# Fitting an antibody Fv to the response regulator MtrA

A tyrosine on the last helix of the target sits at the heart of this site, within reach of the antibody's first light-chain loop. The target is the DNA-binding response regulator MtrA from an Anaerolineae bacterium, possibly just one domain of it. Every complex here is a computer model, and every binding outcome is a prediction rather than a measurement.

Target sequence: MSNLTKVLLVDDDPSTRHLFEAVLEYHNIQLMIAGSESEAVECLKETSPDIIVLDIVLPGKDGYKVLKTLRATPQCQCPVIATTAYYTLDSLPEFVQRGFDGYLLKPIHPENLVQYLEGVVGG

Starting Fv: VH: EVKLQQSGAELVKPGASVKLSCTASGFTFTSRGVHWVKQRPGQGLEWIGRIVPKTGNTKYDPKFQGKATITVDMYSNIAYLRLTSLTSEDTAVYYCGRIFGPGGRFLWGAGTTVTVSS VL: DIELTQSPSSVPVTLGESVSISCRSSTSVLEIFGQIQLYWFLQRPGQSPQLLIYYASDRYSGVSDRFSGSGSGTDFTLRISRVEAGDFGVYYCLQKDNGLYTFGSGTKLEIK

Backbone model:
Amino acid sequence: MSNLTKVLLVDDDPSTRHLFEAVLEYHNIQLMIAGSESEAVECLKETSPDIIVLDIVLPGKDGYKVLKTLRATPQCQCPVIATTAYYTLDSLPEFVQRGFDGYLLKPIHPENLVQYLEGVVGG
Amino acid sequence: EVKLQQSGAELVKPGASVKLSCTASGFTFTSRGVHWVKQRPGQGLEWIGRIVPKTGNTKYDPKFQGKATITVDMYSNIAYLRLTSLTSEDTAVYYCGRIFGPGGRFLWGAGTTVTVSS
Amino acid sequence: DIELTQSPSSVPVTLGESVSISCRSSTSVLEIFGQIQLYWFLQRPGQSPQLLIYYASDRYSGVSDRFSGSGSGTDFTLRISRVEAGDFGVYYCLQKDNGLYTFGSGTKLEIK
């Protein structure tokens, strides 16, 4: 019945990983975690998530280029949400203009995280 | 080429039913919603409802409860809108679409005209 | 039961002028993680609608900076500066709340 059962988080920040683990476990949502573009691509070979949350600041890679790589993967037919601690108010439109399906600005409050992700998937 | 291809125009009598189709080309329906939107001649847009293909979950505007049924056949990659007990109020163009937010994934069909003639 | 009321219903505009379009929701529009669930579309004659503004104020890819959106809560505005020939058509706001979508009543922008 739920539209949201699998999430791929691409983020190397321990605080963000812990947050997603705690919140998604409470809601019985499967979480897959990758710390890099290459790990994310390997995860996508094994499964198709309902949504991807991608840190745009990953070691050695431009997050927009990572988005392009993920979108070229047959298993990535799902929304991709940008996340970052490094932003300005003027830069927020760029996420969507460059192809993201939304954004989550750090620090992410656990309240409403699942509601938000469900809304993106269901939409 | 990525597109939503809608079935042809329909001329139907009052009281009948009609089933409109919306076929995905160049991509496969997955977890993103497929929406149906009504537009009467010279009138505004009305959201009918949407289905999430992966789960079959539907939501409808209350005005269309009992009037409209949205389904999807994942094998053929076709979404459907069934309209029942047709009246002149159902004469409209019906659009299917992926009416989501950003990401360049925004996609509308060209519409199907339904004419209910007494 | 959500209603989005746009005003004016029609506005004649001379090329090069600026115009503002209002959208008022009967309920407060959902804002989640700073993303206001209000959108603006343009439907040109004979065409399907196209997205202009998402999250109340953010321009969609390829949309001219002549379009700007603003507002929060129940009151929203789309401003179009230096109107061009391609701007004529019907403008709709759209509210998304808990998987339900509601279109505004529409505002027709036409040549004066």

Antibody residues are marked HC (heavy chain) or LC (light chain), and unmarked residues, such as that tyrosine, Y116, belong to MtrA. Numbering runs sequentially along each chain. Each round modifies the running best and is compared with it.

## Round 1: LC Q35->V + LC Y55->G

LC Q35, in CDR-L1, rests against Y103 and Y116, hydrogen bonding to the former's backbone and to the latter. LC Y55, in CDR-L2, also leans on Y103.

Predicted affinity is far lower, and the starting design stays. The variant cannot be placed reliably, so its contacts are unknown. Removing a polar amide and an aromatic ring together probably leaves Y103 poorly supported.

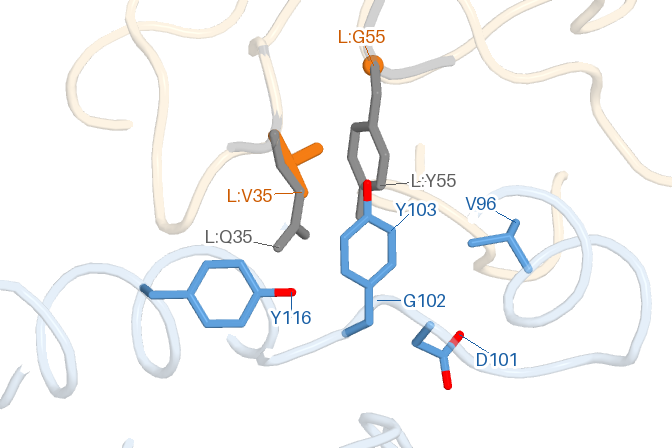
LC Q35->V + LC Y55->G laid onto the earlier pose near Y103 and Y116, with old side chains gray, new ones orange and target residues blue. The close-ups each come from a single predicted structure, whose polar contacts are dashed; the discussion ignores those that don't recur across predictions.

## Round 2: HC K54->Q + HC R105->W + LC R59->Y

HC K54 forms a salt bridge with D50, HC R105 lies against the like-charged R71, and LC R59 grazes Q97.

The variant is a poorer predicted binder and is dropped. The glutamine only brushes D50, and neither new aromatic finds a stable partner. Losing the salt bridge may outweigh any relief from charge repulsion.

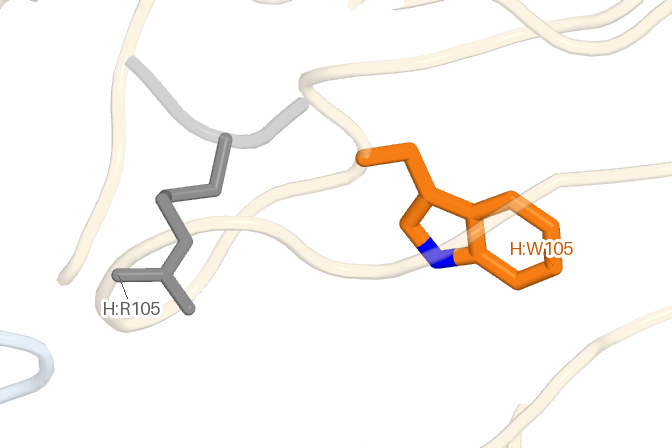
HC R105->W, with the old binder laid onto the new pose and no target residue close enough to draw.

## Round 3: HC K54->N + LC Q35->Y + LC S61->N

HC K54 pairs with D50, LC Q35 spans Y103 and Y116, and LC S61 skims Q97.

Predicted affinity is lower, so nothing is kept. HC N54 offers D50 a neutral hydrogen bond, and LC N61 settles against Q97. LC Y35 retains the packing and backbone bond but loses the hydrogen bond to Y116. That loss and the missing charge are both plausible costs.

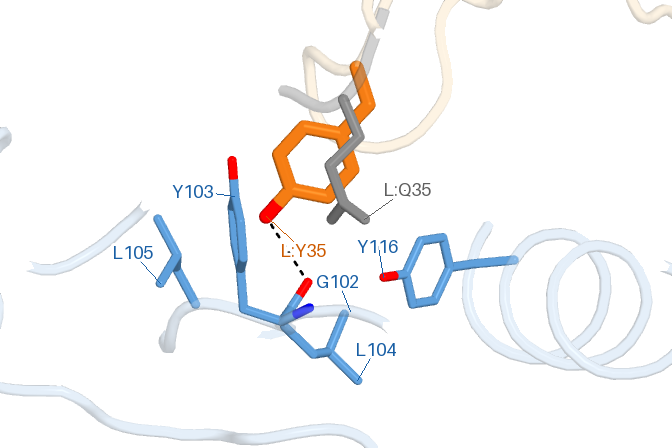
LC Q35->Y beside Y103 and Y116.

## Round 4: HC K54->R + LC F33->L

HC K54 supplies the charge opposite D50. LC F33, in CDR-L1, nestles among L104, I108, N112, L113 and Y116.

This pair gives a poorer predicted binder and is discarded. Arginine preserves the salt bridge and adds a bond to the N3 backbone, but leucine reaches only N112 and Y116. The smaller side chain probably underfills this largely hydrophobic pocket.

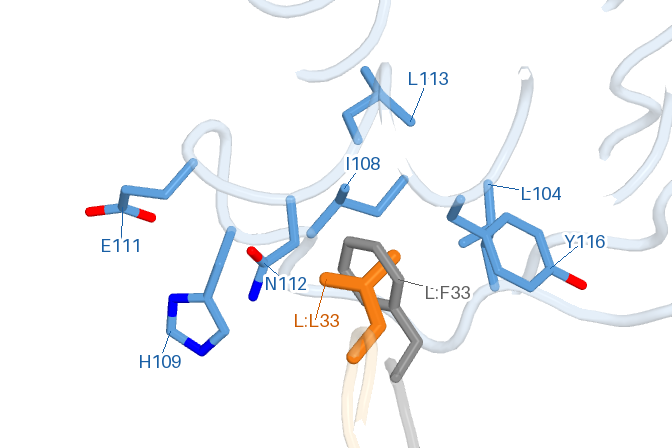
LC F33->L near L104, I108, L113 and Y116.

## Round 5: LC L30->Y + LC F33->Y

LC L30 makes glancing contact with Q115, while LC F33 occupies the pocket beside Y116.

Predicted affinity is higher, making this the running best. LC Y30 hydrogen bonds to Q115. LC Y33 keeps most of the ring's packing and bonds to the backbones of H109 and L113. A hydroxyl likely suits the pocket because main-chain partners await it there, although either tyrosine could account for the gain.

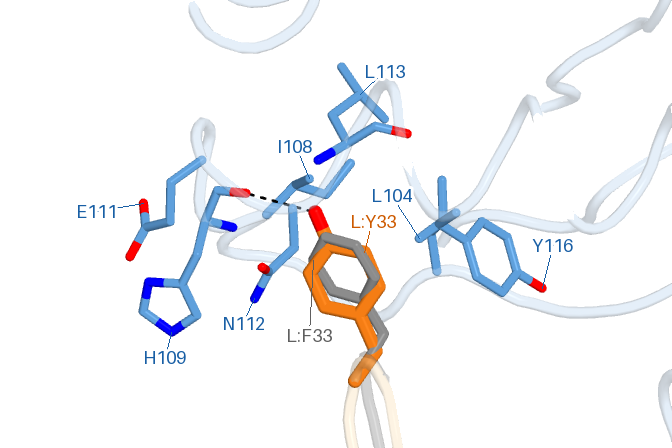
LC F33->Y among L104, H109, L113 and Y116.

## Round 6: HC R32->I + LC Y54->N

HC R32, in CDR-H1, lies against P79. The framework residue LC Y54 covers V96 and hydrogen bonds to the P93 backbone.

The result is a better predicted binder, and both substitutions carry forward. HC I32 still touches P79, while LC N54 keeps V96 but loses the P93 bond. Nearby, the HC G103 backbone gains a bond to D101. A compact nonpolar side chain may suit the proline surface and let CDR-H3 settle.

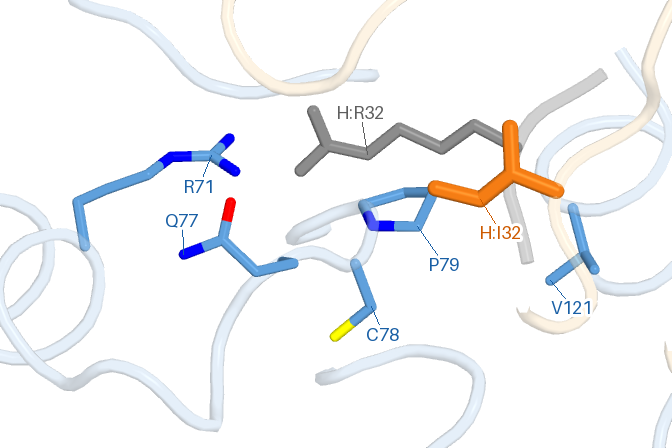
HC R32->I beside C78 and P79.

## Round 7: HC F106->P + LC Y30->L + LC N54->Y

HC F106, in CDR-H3, has no lasting target contact. The LC substitutions restore starting residues, replacing a tyrosine bonded to Q115 and an asparagine touching V96.

Predicted affinity is higher, and this becomes the running best. LC Y54 recovers the P93 bond, LC L30 gives up the Q115 bond, and HC I32 now reaches C78. HC P106 stays clear of MtrA, so any benefit would be indirect, perhaps through stiffening the loop.

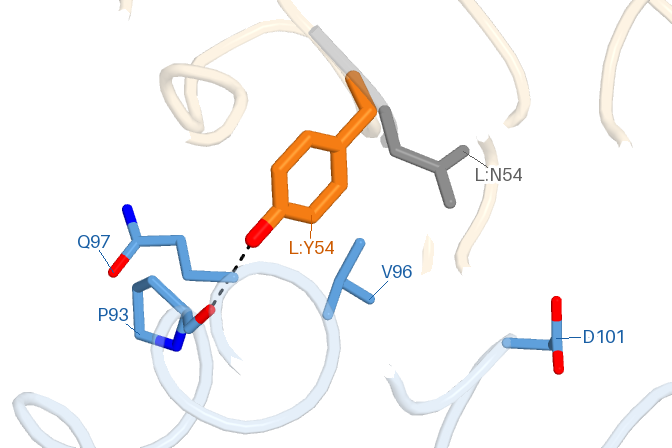
LC N54->Y near P93 and V96.

## Round 8: HC R50->K + LC Y33->F + LC Y101->K

HC R50 brushes G122, and LC Y33 bonds to the H109 and L113 backbones. LC Y101, in CDR-L3, rests on the terminal G123 and bonds to its backbone and that of G122.

The variant is a poorer predicted binder and is set aside. HC K50 remains peripheral, LC F33 packs without hydrogen bonding, and LC K101 keeps only the G123 bond. Both lost tyrosines may matter.

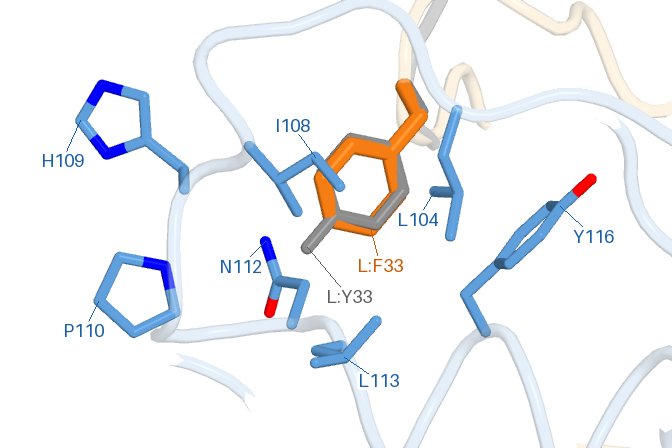
LC Y33->F near H109, L113 and Y116.

## Round 9: HC I32->R + HC F100->D + LC Y101->F

HC I32 covers C78 and P79. HC F100 and LC Y101 both press on G123, the tyrosine also bonding to the terminal backbone.

Predicted affinity is much lower, and the running best stands. HC R32 loses C78, HC D100 hardly meets G119 or G123, and LC F101 packs without its hydrogen bonds. Aspartate may also be repelled by the terminal carboxylate of the modelled chain.

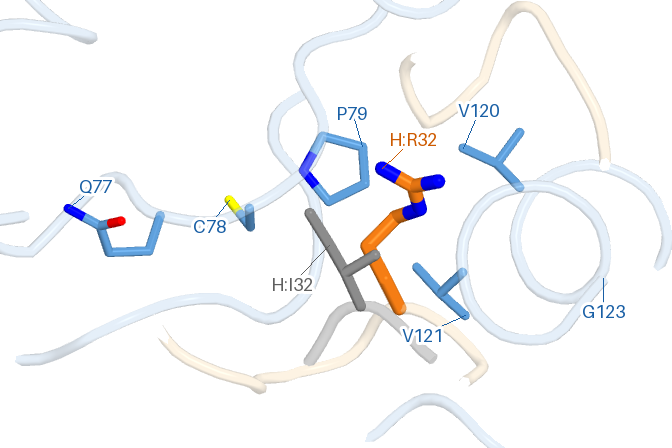
HC I32->R near C78 and P79.

## Round 10: HC G103->Y + HC G104->E

Both CDR-H3 glycines hydrogen bond to D101 through their backbones.

This is a far poorer predicted binder, and the glycines stay. HC Y103 lands on R71, HC E104 finds no stable partner, and the D101 bonds vanish. Glycine probably permits a backbone shape that larger residues resist, and glutamate brings an unwelcome charge toward D101.

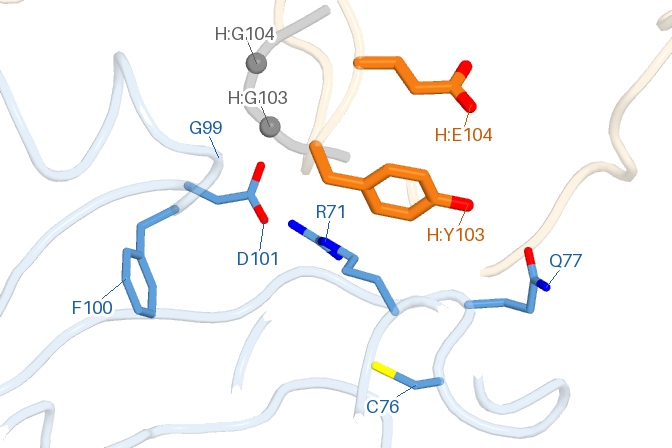
HC G103->Y + HC G104->E near R71 and D101.

## Round 11: HC G33->V + LC D58->E

HC G33 makes a main-chain hydrogen bond with V121, and LC D58 touches P93.

Predicted affinity is lower, so neither is retained. LC E58 adds contact with V96 and a bond to Y103. HC V33, however, trades the V121 bond for packing on G122, and neighboring HC I32 leaves C78 and P79. The branched valine may displace CDR-H1.

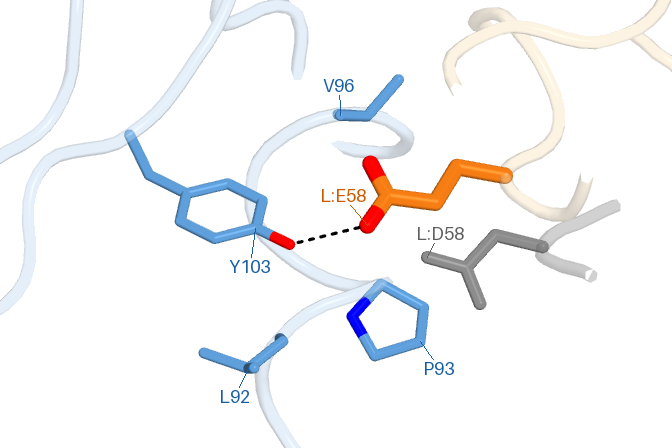
LC D58->E near P93, V96 and Y103.

## Round 12: HC F27->N + LC N98->W

HC F27 grazes Q77, and LC N98 has no consistent partner.

Predicted affinity is essentially unchanged, and the running best remains. HC N27 is equally marginal. LC W98 lies against N112 and Q115, but LC I32 loses Q115, so the ring may simply exchange one contact for another.

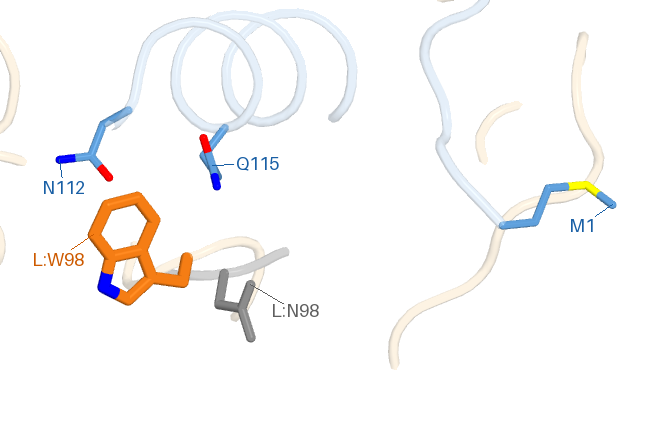
LC N98->W beside N112 and Q115.

## Round 13: HC H35->A + LC G34->N

HC H35 hydrogen bonds to the G122 backbone, while LC G34 skims Y103.

The pair yields a poorer predicted binder and is dropped. Alanine loses touch with MtrA, and asparagine adds little at Y103. HC R50 picks up a G122 bond, but HC F100 leaves G123, suggesting that histidine helps position the target's tail.

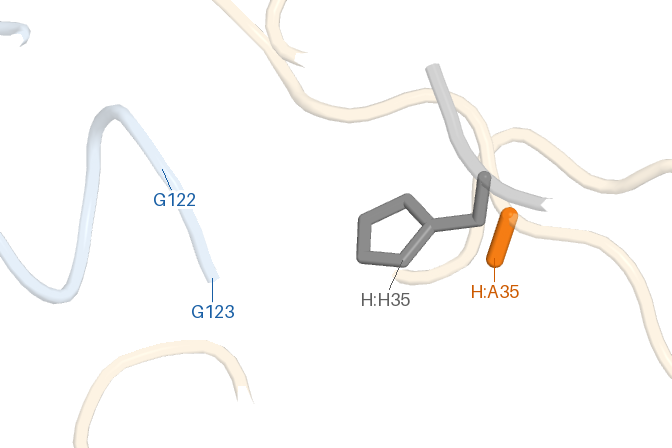
HC H35->A near G122 and G123.

## Round 14: LC Y55->D + LC R59->D

LC Y55 lies across V96 and Y103, and the LC R59 backbone bonds to Q97.

Predicted affinity is lower, and both original residues stay. LC D59 preserves the backbone bond, but LC D55 scarcely reaches Y103. A short, charged side chain is likely a poor cover for this nonpolar surface.

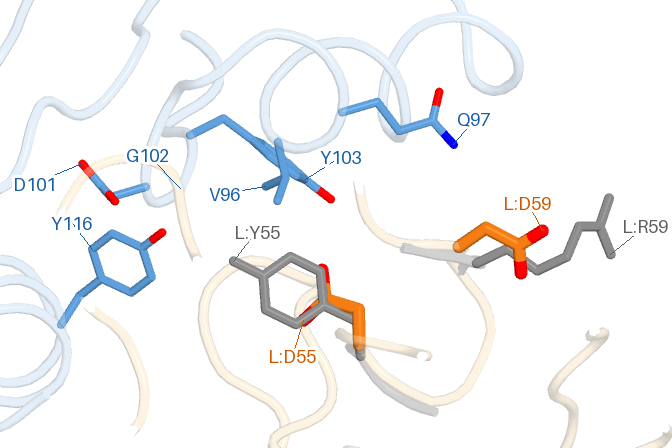
LC Y55->D + LC R59->D near V96, Q97 and Y103.

## Round 15: LC S61->Q + LC G99->F

LC S61 brushes Q97, and LC G99 has no regular contact.

The variant is a comparable predicted binder and is not adopted. Glutamine still only brushes Q97, and phenylalanine finds no partner, so both positions seem peripheral.

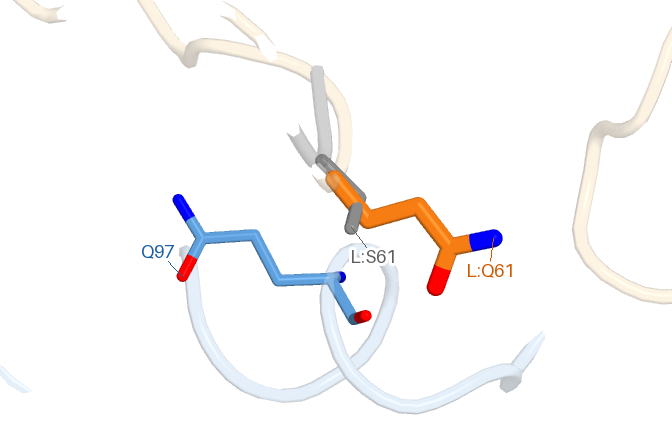
LC S61->Q beside Q97.

## The resulting Fv

The best design overall comes from round 7. It differs from the start by HC R32->I + HC F106->P + LC F33->Y and is a far better predicted binder, with a confidently modelled interface.

Final Fv: VH: EVKLQQSGAELVKPGASVKLSCTASGFTFTSIGVHWVKQRPGQGLEWIGRIVPKTGNTKYDPKFQGKATITVDMYSNIAYLRLTSLTSEDTAVYYCGRIFGPGGRPLWGAGTTVTVSS VL: DIELTQSPSSVPVTLGESVSISCRSSTSVLEIYGQIQLYWFLQRPGQSPQLLIYYASDRYSGVSDRFSGSGSGTDFTLRISRVEAGDFGVYYCLQKDNGLYTFGSGTKLEIK

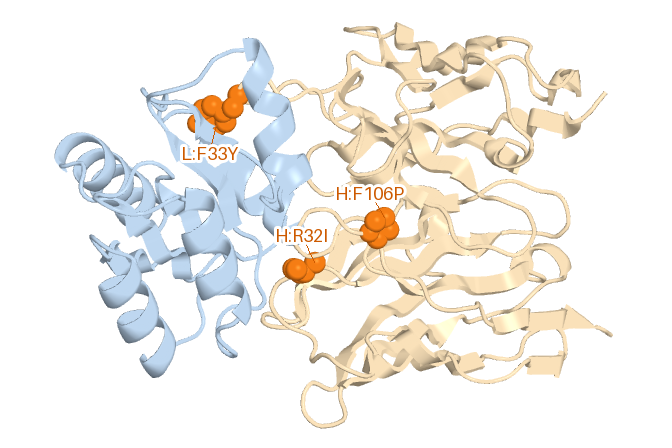
The final complex, with MtrA pale blue, the Fv pale orange and the side chains that differ from the start as orange spheres.

## What MtrA wants from a binder

Because substitutions came in groups, individual preferences are inferences. On the light chain, the predictions favor LC Y33, whose ring fills the pocket beside Y116 while its hydroxyl reaches the backbone. They also favor LC Q35 bridging Y103 and Y116, and aromatic cover from LC Y54 and LC Y55 across P93, V96 and Y103.

On the heavy chain, they favor nonpolar HC I32 against C78 and P79, positive HC K54 opposite D50, and perhaps a loop-shaping HC P106. HC G33, HC G103 and HC G104 appear to need their small size to bring backbone close to V121 and D101. The target's tail is best held by HC H35, HC F100 and LC Y101, which combine aromatic packing with backbone hydrogen bonds.

The predictions argue against shrinking the central aromatics, removing their bonded hydroxyls, enlarging those glycines, or placing acids against D101, the tail or the V96 and Y103 surface. Extra bulk at the rim brings no clear predicted gain.